# Mutating a nanobody against a Sphingomonadaceae sigma factor

The target, a Sphingomonadaceae sigma factor or possibly one domain of it: MSEQPDHEAHVPAEELSDFGAALSDLMPRLASYARSLTRNPDAAQDLVQDTVLKAWRSRASFEAGTNLKAWTFRILRNSFLSAQRHRS

The starting nanobody, numbered sequentially along its chain, as is the target: QVQLQESGGGLVQAGGSLRLSCAASGTISSIRNAGWYRQAPGKERELVAGIISEDLTAYADSVKSRFTISRDNAKNTVYLQMNSLKPEDTAVYYCAAELRSEPYKDYWGQGTQVTVSS

This is the structural model for those sequences.
């Protein structure tokens, strides 16, 4: 049944061959941005978690070779704005 | 042929706990990332918990602090521990995973029903 892969089994060493690792590398910057927006450590942590989950869920929409930081920061900002509507 | 097989679903009273398991078979490759999704009748499938990388897990707000995703690499198995269950957690739960040997391909399990009675 099984056939040994006889071609490249993985993408060449591009920065996004492991989306999860790339997202993990952004965590300090996401945390800093979240703190600047929320001005509350617990709210910032919640915002970062929500952002990471949404980015992961939508990873197929991310176009390789484009700016992952900008794409992920947009998700973070949109999540923040959405949370503000629910608080007011 | 690679298969993910979920187990551990069932009927439980509100406040109770269940542990779901998702075992990968038909491969010697380890799991690169994995997630648990759920779908209730009439609703869209939602990601509830993910092991996104070695050091990064994430949870939906609705399950934070109640659910824990984990894995056992020796068994090639992913778990979802669900505590303090609520009727709103009633859904079919699906496991999905990407294998290190096959990038950009997600495998999905068949789903296991979780029903939480009040």
């Amino acid at each position: 049944m099984s056939e040994q892969p006889d071609h490249e089994a993985h993408v060449p060493a591009e920065e996004l061959s492991d989306f999860g690792a790339a997202l993990s590398d952004l965590m300090p910057r996401l945390a800093s941005y979240a703190r600047s927006l929320t001005r509350n450590p617990d709210a910032a942590q919640d915002l970062v978690q929500d952002t990471v989950l949404k980015a992961w869920r939508s990873r197929a929409s991310f176009e390789a070779g484009t700016n992952l930081k900008a794409w992920t920061f947009r998700i973070l900002r949109n999540s923040f704005l959405s949370a503000q509507r629910h608080r007011s | 042929q690679v298969q993910l097989q979920e187990s551990g679903g069932g009927l439980v009273q509100a406040g109770g706990s269940l542990r779901l398991s998702c075992a990968a078979s038909g491969t010697i490759s380890s799991i690169r990332n994995a997630g648990w999704y759920r779908q209730a009748p009439g609703k869209e499938r939602e990601l509830v918990a993910g092991i996104i990388s070695e050091d990064l897990t994430a949870y939906a707000d609705s399950v934070k602090s109640r659910f824990t995703i984990s894995r056992d690499n020796a068994k090639n198995t992913v778990y979802l521990q669900m505590n303090s269950l609520k009727p709103e957690d009633t859904a079919v739960y699906y496991c999905a995973a990407e294998l290190r040997s096959e990038p950009y391909k997600d495998y999905w399990g068949q789903g296991t029903q979780v029903t939480v009675s009040s």

All structures and outcomes here come from computation, not from measured binding.

## Lysine in place of Arg32, alanine in place of Leu56

This mutant is a predicted setback from the starting design, which remains the current lead. The binder's Arg32, in CDR1, hydrogen-bonds to the backbone of target Ser17, while Leu56, in CDR2, rests against target Leu23, Ser24, Met27 and Val52. The mutant cannot be placed reliably on the target. Alanine probably leaves that largely nonpolar patch uncovered, though lysine may share the blame.

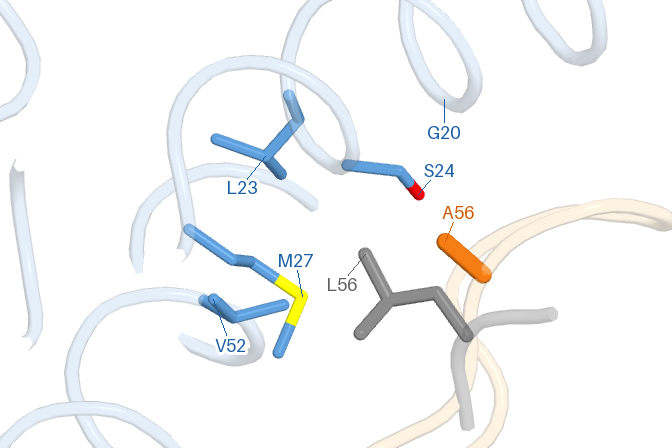
Alanine in place of Leu56 near target Leu23, Ser24, Met27 and Val52, with the old side chain gray, the new one orange and the target's residues blue. Throughout, dashed lines are the polar contacts of just the one model drawn; the discussion ignores those that don't recur across predictions.

## Glutamate in place of Ser53, leucine in place of Thr57

This variant is expected to bind less tightly than the current lead. In the binder's CDR2, Ser53 sits against target Gly20 and Thr57 grazes target Gln49. With both replaced, the binding position becomes uncertain. Glycine lets a partner approach a helix closely, so glutamate may be too long here, but the two effects cannot be separated.

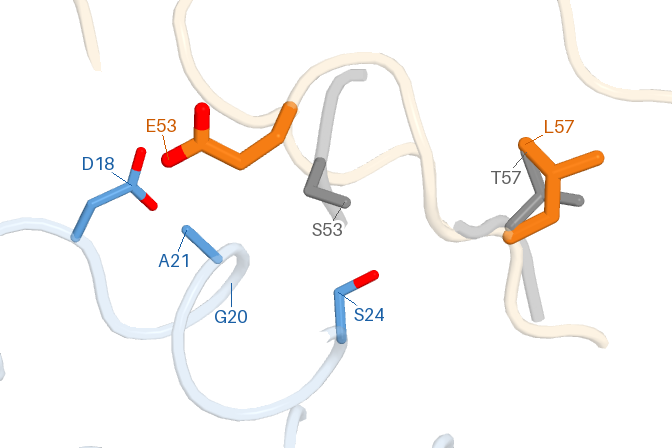
Glutamate in place of Ser53 and leucine in place of Thr57, laid onto the earlier pose near target Asp18, Gly20, Ala21 and Ser24.

## Valine in place of Ala34

The model suggests that this mutation lowers affinity. The binder's Ala34, in CDR1, has no lasting contact with the target, yet the mutant has no dependable binding position. The contacts do not explain the loss; the branched side chain may disturb the nanobody's own structure.

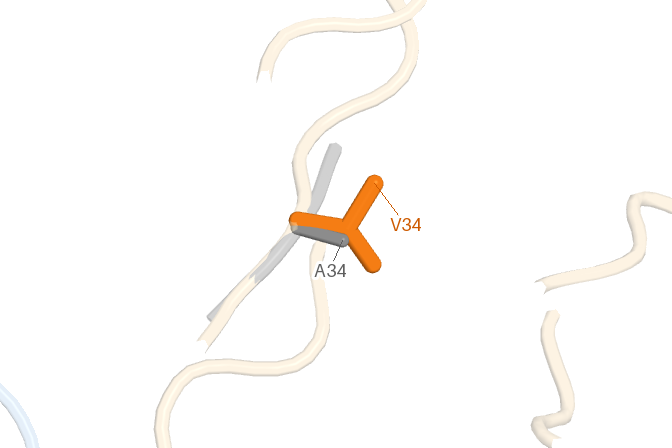
Valine in place of Ala34, laid onto the earlier pose, with no target residue close enough to draw.

## Isoleucine in place of Asn33, phenylalanine in place of Tyr104

Versus the current lead, this mutant is predicted to bind worse. The binder's Asn33, in CDR1, lies against target Trp56, and Tyr104, in CDR3, only brushes target Leu16 and Ser17. The model cannot settle on a complex for the mutant. Both mutations remove polar groups, and isoleucine adds a branch near the backbone that may fit poorly beside the tryptophan, but neither is tested alone.

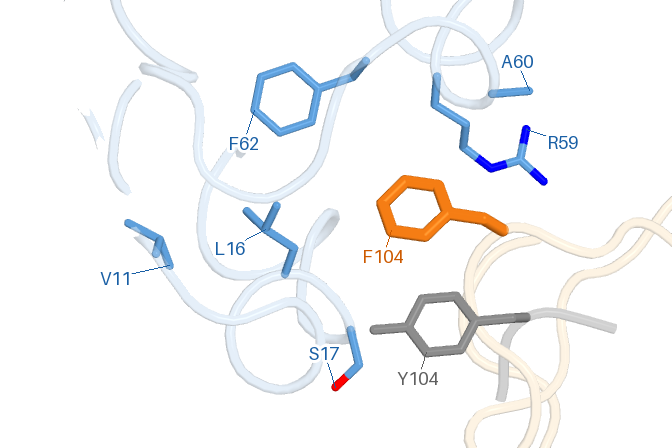
Phenylalanine in place of Tyr104, with target residues including Leu16, Ser17 and Arg59.

## Threonine in place of Asp55, glycine in place of Tyr104

This pair is a predicted improvement, and the mutant becomes the current lead. In the binder's CDR2, Asp55 has no stable target contact, whereas threonine lightly touches target Ser24. Glycine gives up the tyrosine's faint contact with target Leu16 and Ser17, so the ring appears dispensable. Such small contact changes do not explain the gain, and neither mutation can take the credit alone.

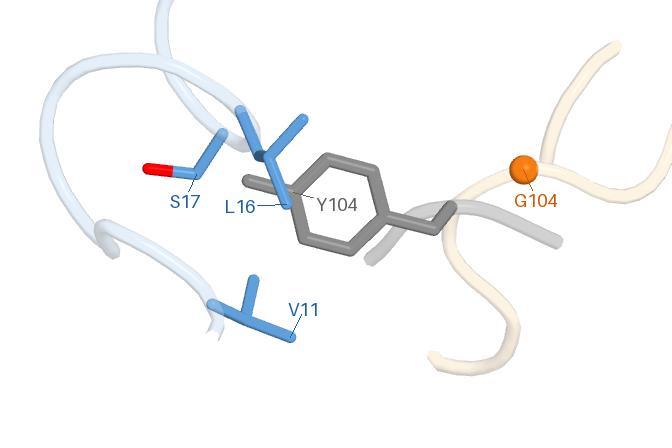
Glycine in place of Tyr104, near target Val11, Leu16 and Ser17.

## Tyrosine in place of Ala58

This variant is expected to bind far less tightly than the current lead. The binder's Ala58, in CDR2, sets its methyl group against target Val52 and Leu53. With tyrosine, no convincing complex emerges. The likely reason is crowding: where a methyl already reaches the target helix, an aromatic ring has little room.

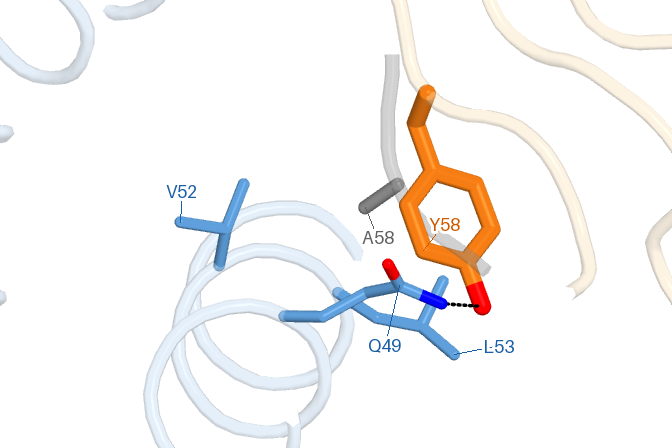
Tyrosine in place of Ala58, beside target Gln49, Val52 and Leu53.

## Glycine in place of Ser101

The model suggests that this mutation raises affinity, and it is carried forward in the current lead. Neither serine nor glycine makes a persistent target contact from this CDR3 position, so the contacts offer no explanation. Glycine permits backbone angles that other residues resist and may let the binder's loop settle more favorably.

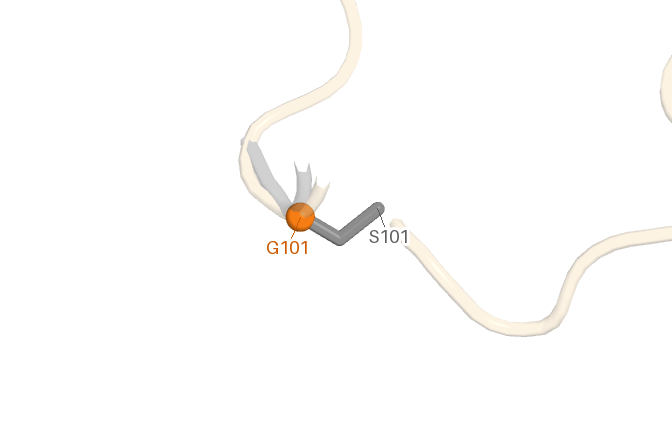
Glycine in place of Ser101, with the old binder laid onto the new pose and no target residue close enough to draw.

## Phenylalanine in place of Leu56

Versus the current lead, this mutant is predicted to bind much worse. The binder's Leu56 covers target Leu23, Ser24, Met27 and Val52, and with phenylalanine the model loses any reliable placement. Both side chains are hydrophobic, so shape is the probable difference: a large, flat ring may not fit where leucine does. The earlier setback involving alanine is also consistent with a site that is particular about size.

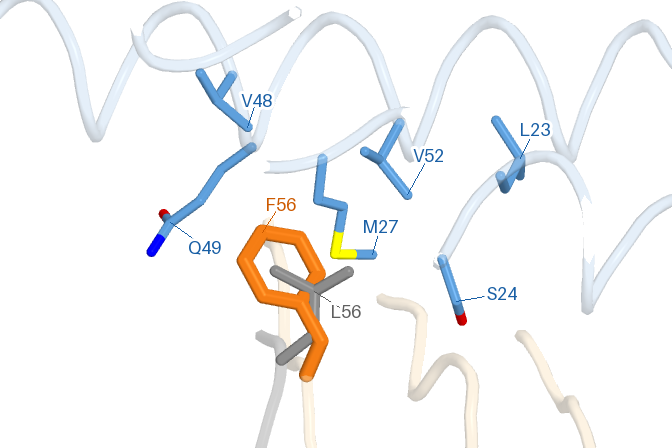
Phenylalanine in place of Leu56, with target residues including Leu23, Ser24, Met27 and Val52.

## Threonine in place of Asn33

The predicted result is a setback. Like asparagine, the binder's new threonine lies against target Trp56, so no lost contact accounts for it. Threonine shares isoleucine's branching next to the backbone, and that shape may sit awkwardly against the tryptophan ring.

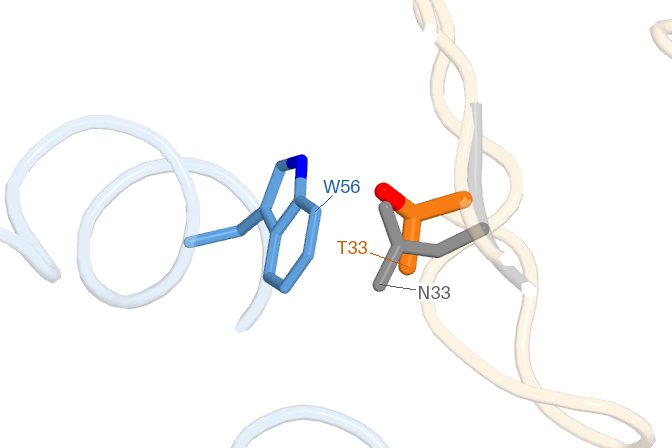
Threonine in place of Asn33, beside target Trp56.

## Leucine in place of Ile52, tyrosine in place of Asp106

This variant is expected to bind far less tightly than the current lead. The binder's Ile52, in CDR2, contacts target Gly20 and Trp56, while Asp106, in CDR3, forms a salt bridge with target Arg59. The mutant's position on the target is unresolved. Tyrosine cannot supply the negative charge, and leucine moves a branch within a close hydrophobic contact; either could be costly.

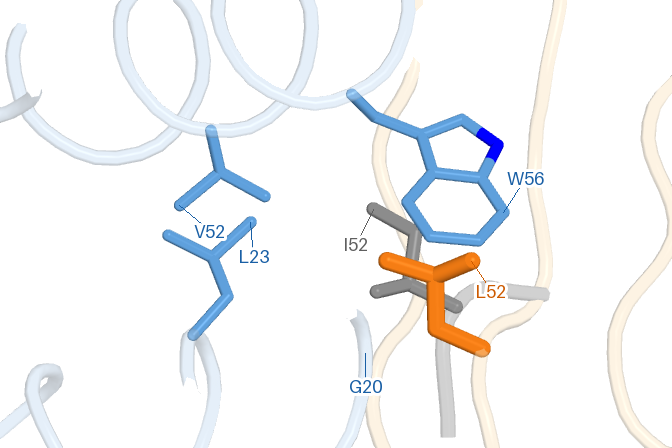
Leucine in place of Ile52, laid onto the earlier pose near target Gly20, Leu23, Val52 and Trp56.

## Tyrosine in place of Ser53

The model suggests that this mutation leaves affinity much lower. In the current lead, the binder's Ser53 hydrogen-bonds to target Ser24, but the mutant yields no trustworthy complex. Tyrosine also has a hydroxyl, though it holds it much farther from the backbone. Together with the earlier glutamate mutant, this suggests that only a short side chain fits so near the target helix.

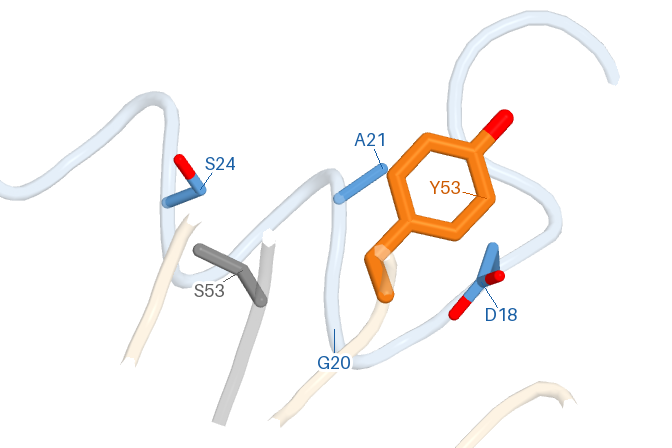
Tyrosine in place of Ser53, near target Asp18, Gly20, Ala21 and Ser24.

## Serine in place of Asn33

Versus the current lead, this mutant is predicted to bind far better, and it takes over as the lead. The binder's Ser33 keeps the contact with target Trp56 and adds a hydrogen bond to it.

The surrounding interface shifts as well. The binder's framework residues Tyr37 and Leu47 now meet target Trp56. Binder Ile52 trades target Gly20 for Val52, and binder Leu56 loses target Leu23. A small, unbranched side chain with a hydroxyl plausibly lets the tryptophan nestle against the framework in a way that asparagine, threonine and isoleucine do not.

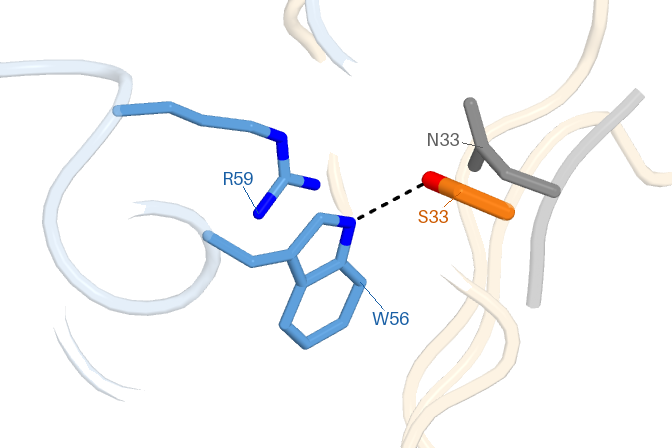
Serine in place of Asn33, with target Trp56 and Arg59.

## Tryptophan in place of Tyr59

This mutation is a predicted setback. The binder's Tyr59, in CDR2, hydrogen-bonds through its backbone to target Gln49. Tryptophan keeps that bond and also leans against the same glutamine. The contacts do not explain the decline, which shows that added contact need not improve a design.

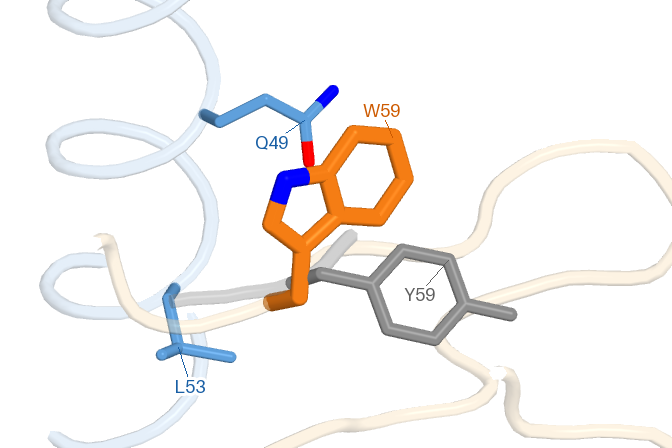
Tryptophan in place of Tyr59, near target Gln49 and Leu53.

## Arginine in place of Ile52, alanine in place of Pro103

This variant is expected to bind far less tightly than the current lead. The binder's Ile52 now lies against target Val52 and Trp56, whereas Pro103, in CDR3, only skims target Ser17. No well-defined complex results. A long, charged arginine probably suits this nonpolar site poorly, although losing proline could also loosen the loop.

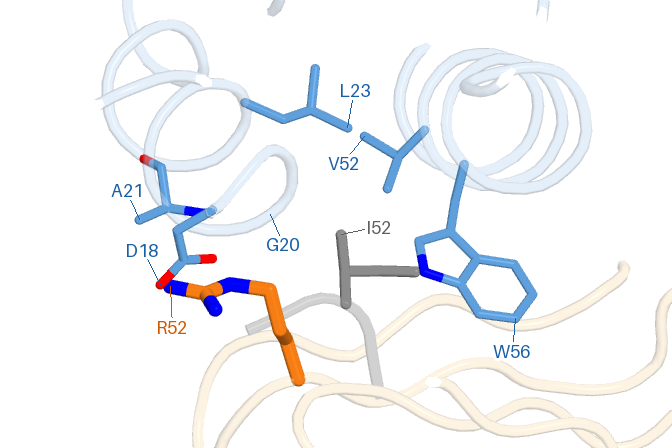
Arginine in place of Ile52, laid onto the earlier pose among target residues including Gly20, Val52 and Trp56.

## Glycine in place of Ser33, glutamine in place of Leu56

The model suggests that these mutations leave affinity far lower. The binder's Ser33 touches and hydrogen-bonds to target Trp56, and its Leu56 covers target Ser24, Met27 and Val52. The mutant cannot be positioned with any certainty. Glycine removes the hydroxyl, and glutamine brings a polar amide to a mostly hydrophobic patch. Both are plausible costs, and their shares are unknown.

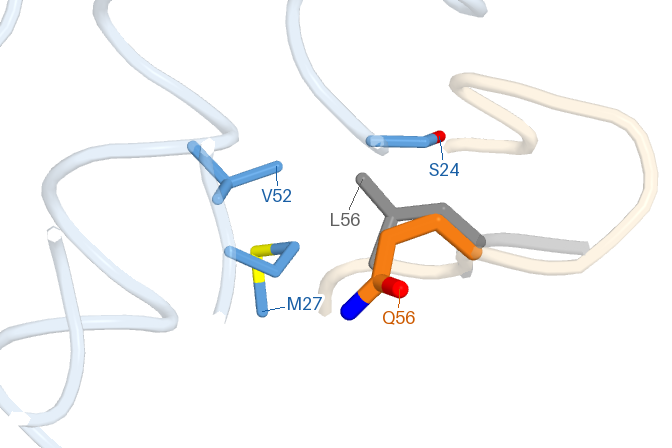
Glutamine in place of Leu56, laid onto the earlier pose near target Ser24, Met27 and Val52.

## Arginine in place of Gly50

Versus the current lead, this mutant is predicted to bind much worse. The binder's Gly50, in CDR2, makes only glancing contact with target Leu53. Arginine reaches target Trp56 but brings its positive charge close to target Arg59.

The binder also loses the Ser33 hydrogen bond to target Trp56, along with the Tyr37 and Leu47 contacts to that residue. Binder Ile52 and Leu56 regain target Gly20 and Leu23, respectively, and binder Asp61 approaches the like-charged target Asp50. Arginine seems to take up the space the tryptophan needs, undoing much of the arrangement that came with serine.

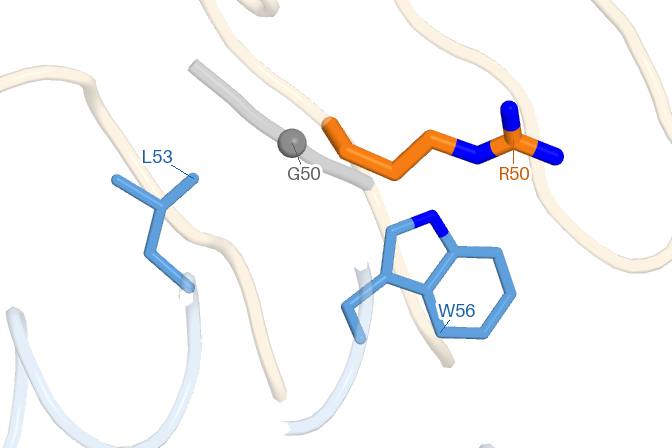
Arginine in place of Gly50, beside target Leu53 and Trp56.

## Threonine in place of Ser33, aspartate in place of Glu98

This pair is a large predicted setback. The binder's Thr33 still touches target Trp56, but the hydrogen bond is gone. In CDR3, the shorter aspartate loses glutamate's marginal contact with target Arg59, and binder Arg32 also loses its contact with target Asp18. Threonine's extra methyl may misalign its hydroxyl, in keeping with its earlier result, though aspartate could contribute too.

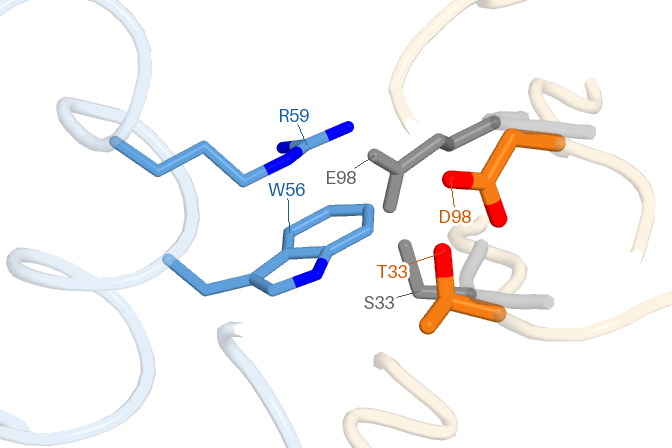
Threonine in place of Ser33 and aspartate in place of Glu98, with target Trp56 and Arg59.

## The final design

The best design carries serine in place of Asn33, threonine in place of Asp55, and glycine in place of both Ser101 and Tyr104. It is predicted to bind far better than the starting nanobody, through a confidently modelled interface.

Its sequence: QVQLQESGGGLVQAGGSLRLSCAASGTISSIRSAGWYRQAPGKERELVAGIISETLTAYADSVKSRFTISRDNAKNTVYLQMNSLKPEDTAVYYCAAELRGEPGKDYWGQGTQVTVSS

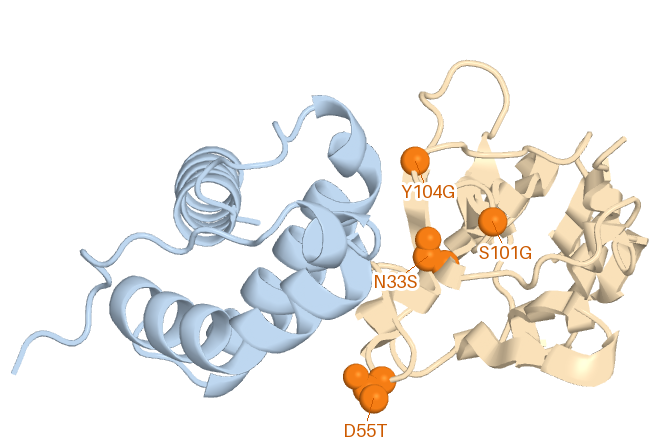
The final complex, with the target pale blue, the binder pale orange and the side chains that differ from the start shown as orange spheres.

## What this target wants from a binder

The predictions favor a close fit around target Trp56. That means a small, unbranched hydrogen-bonding residue at binder position 33, best met by serine, and glycine at 50 to leave room. The binder's Tyr37, Leu47 and Ile52 supply the surrounding hydrophobic surface, with the first two also reaching target Arg57.

Along CDR2, they favor isoleucine at 52 and leucine at 56 against the patch around target Val52 and Met27. Short side chains suit the closest approaches: serine at 53 against target Gly20 and Ser24, and alanine at 58 against target Val52 and Leu53.

Polar contacts complete the modelled interface. Binder Arg32 and the Tyr59 backbone hydrogen-bond to target Ser17 and Gln49, respectively, while binder Lys64 and Asp106 form salt bridges with target Asp46 and Arg59. None of these interactions is removed in isolation, so their individual worth is uncertain. Binder Asp61 remains near the like-charged target Asp46.

The predictions disfavor aromatic rings at binder positions 53, 56 and 58, arginine at 50, threonine at 33, valine at 34 and tryptophan at 59. Paired mutations also hint against charged or polar side chains at 52 and 56. Glycine is favored at 101 and accepted at 104, but where the binder meets the target's helices, the predictions reward exact fit over added bulk.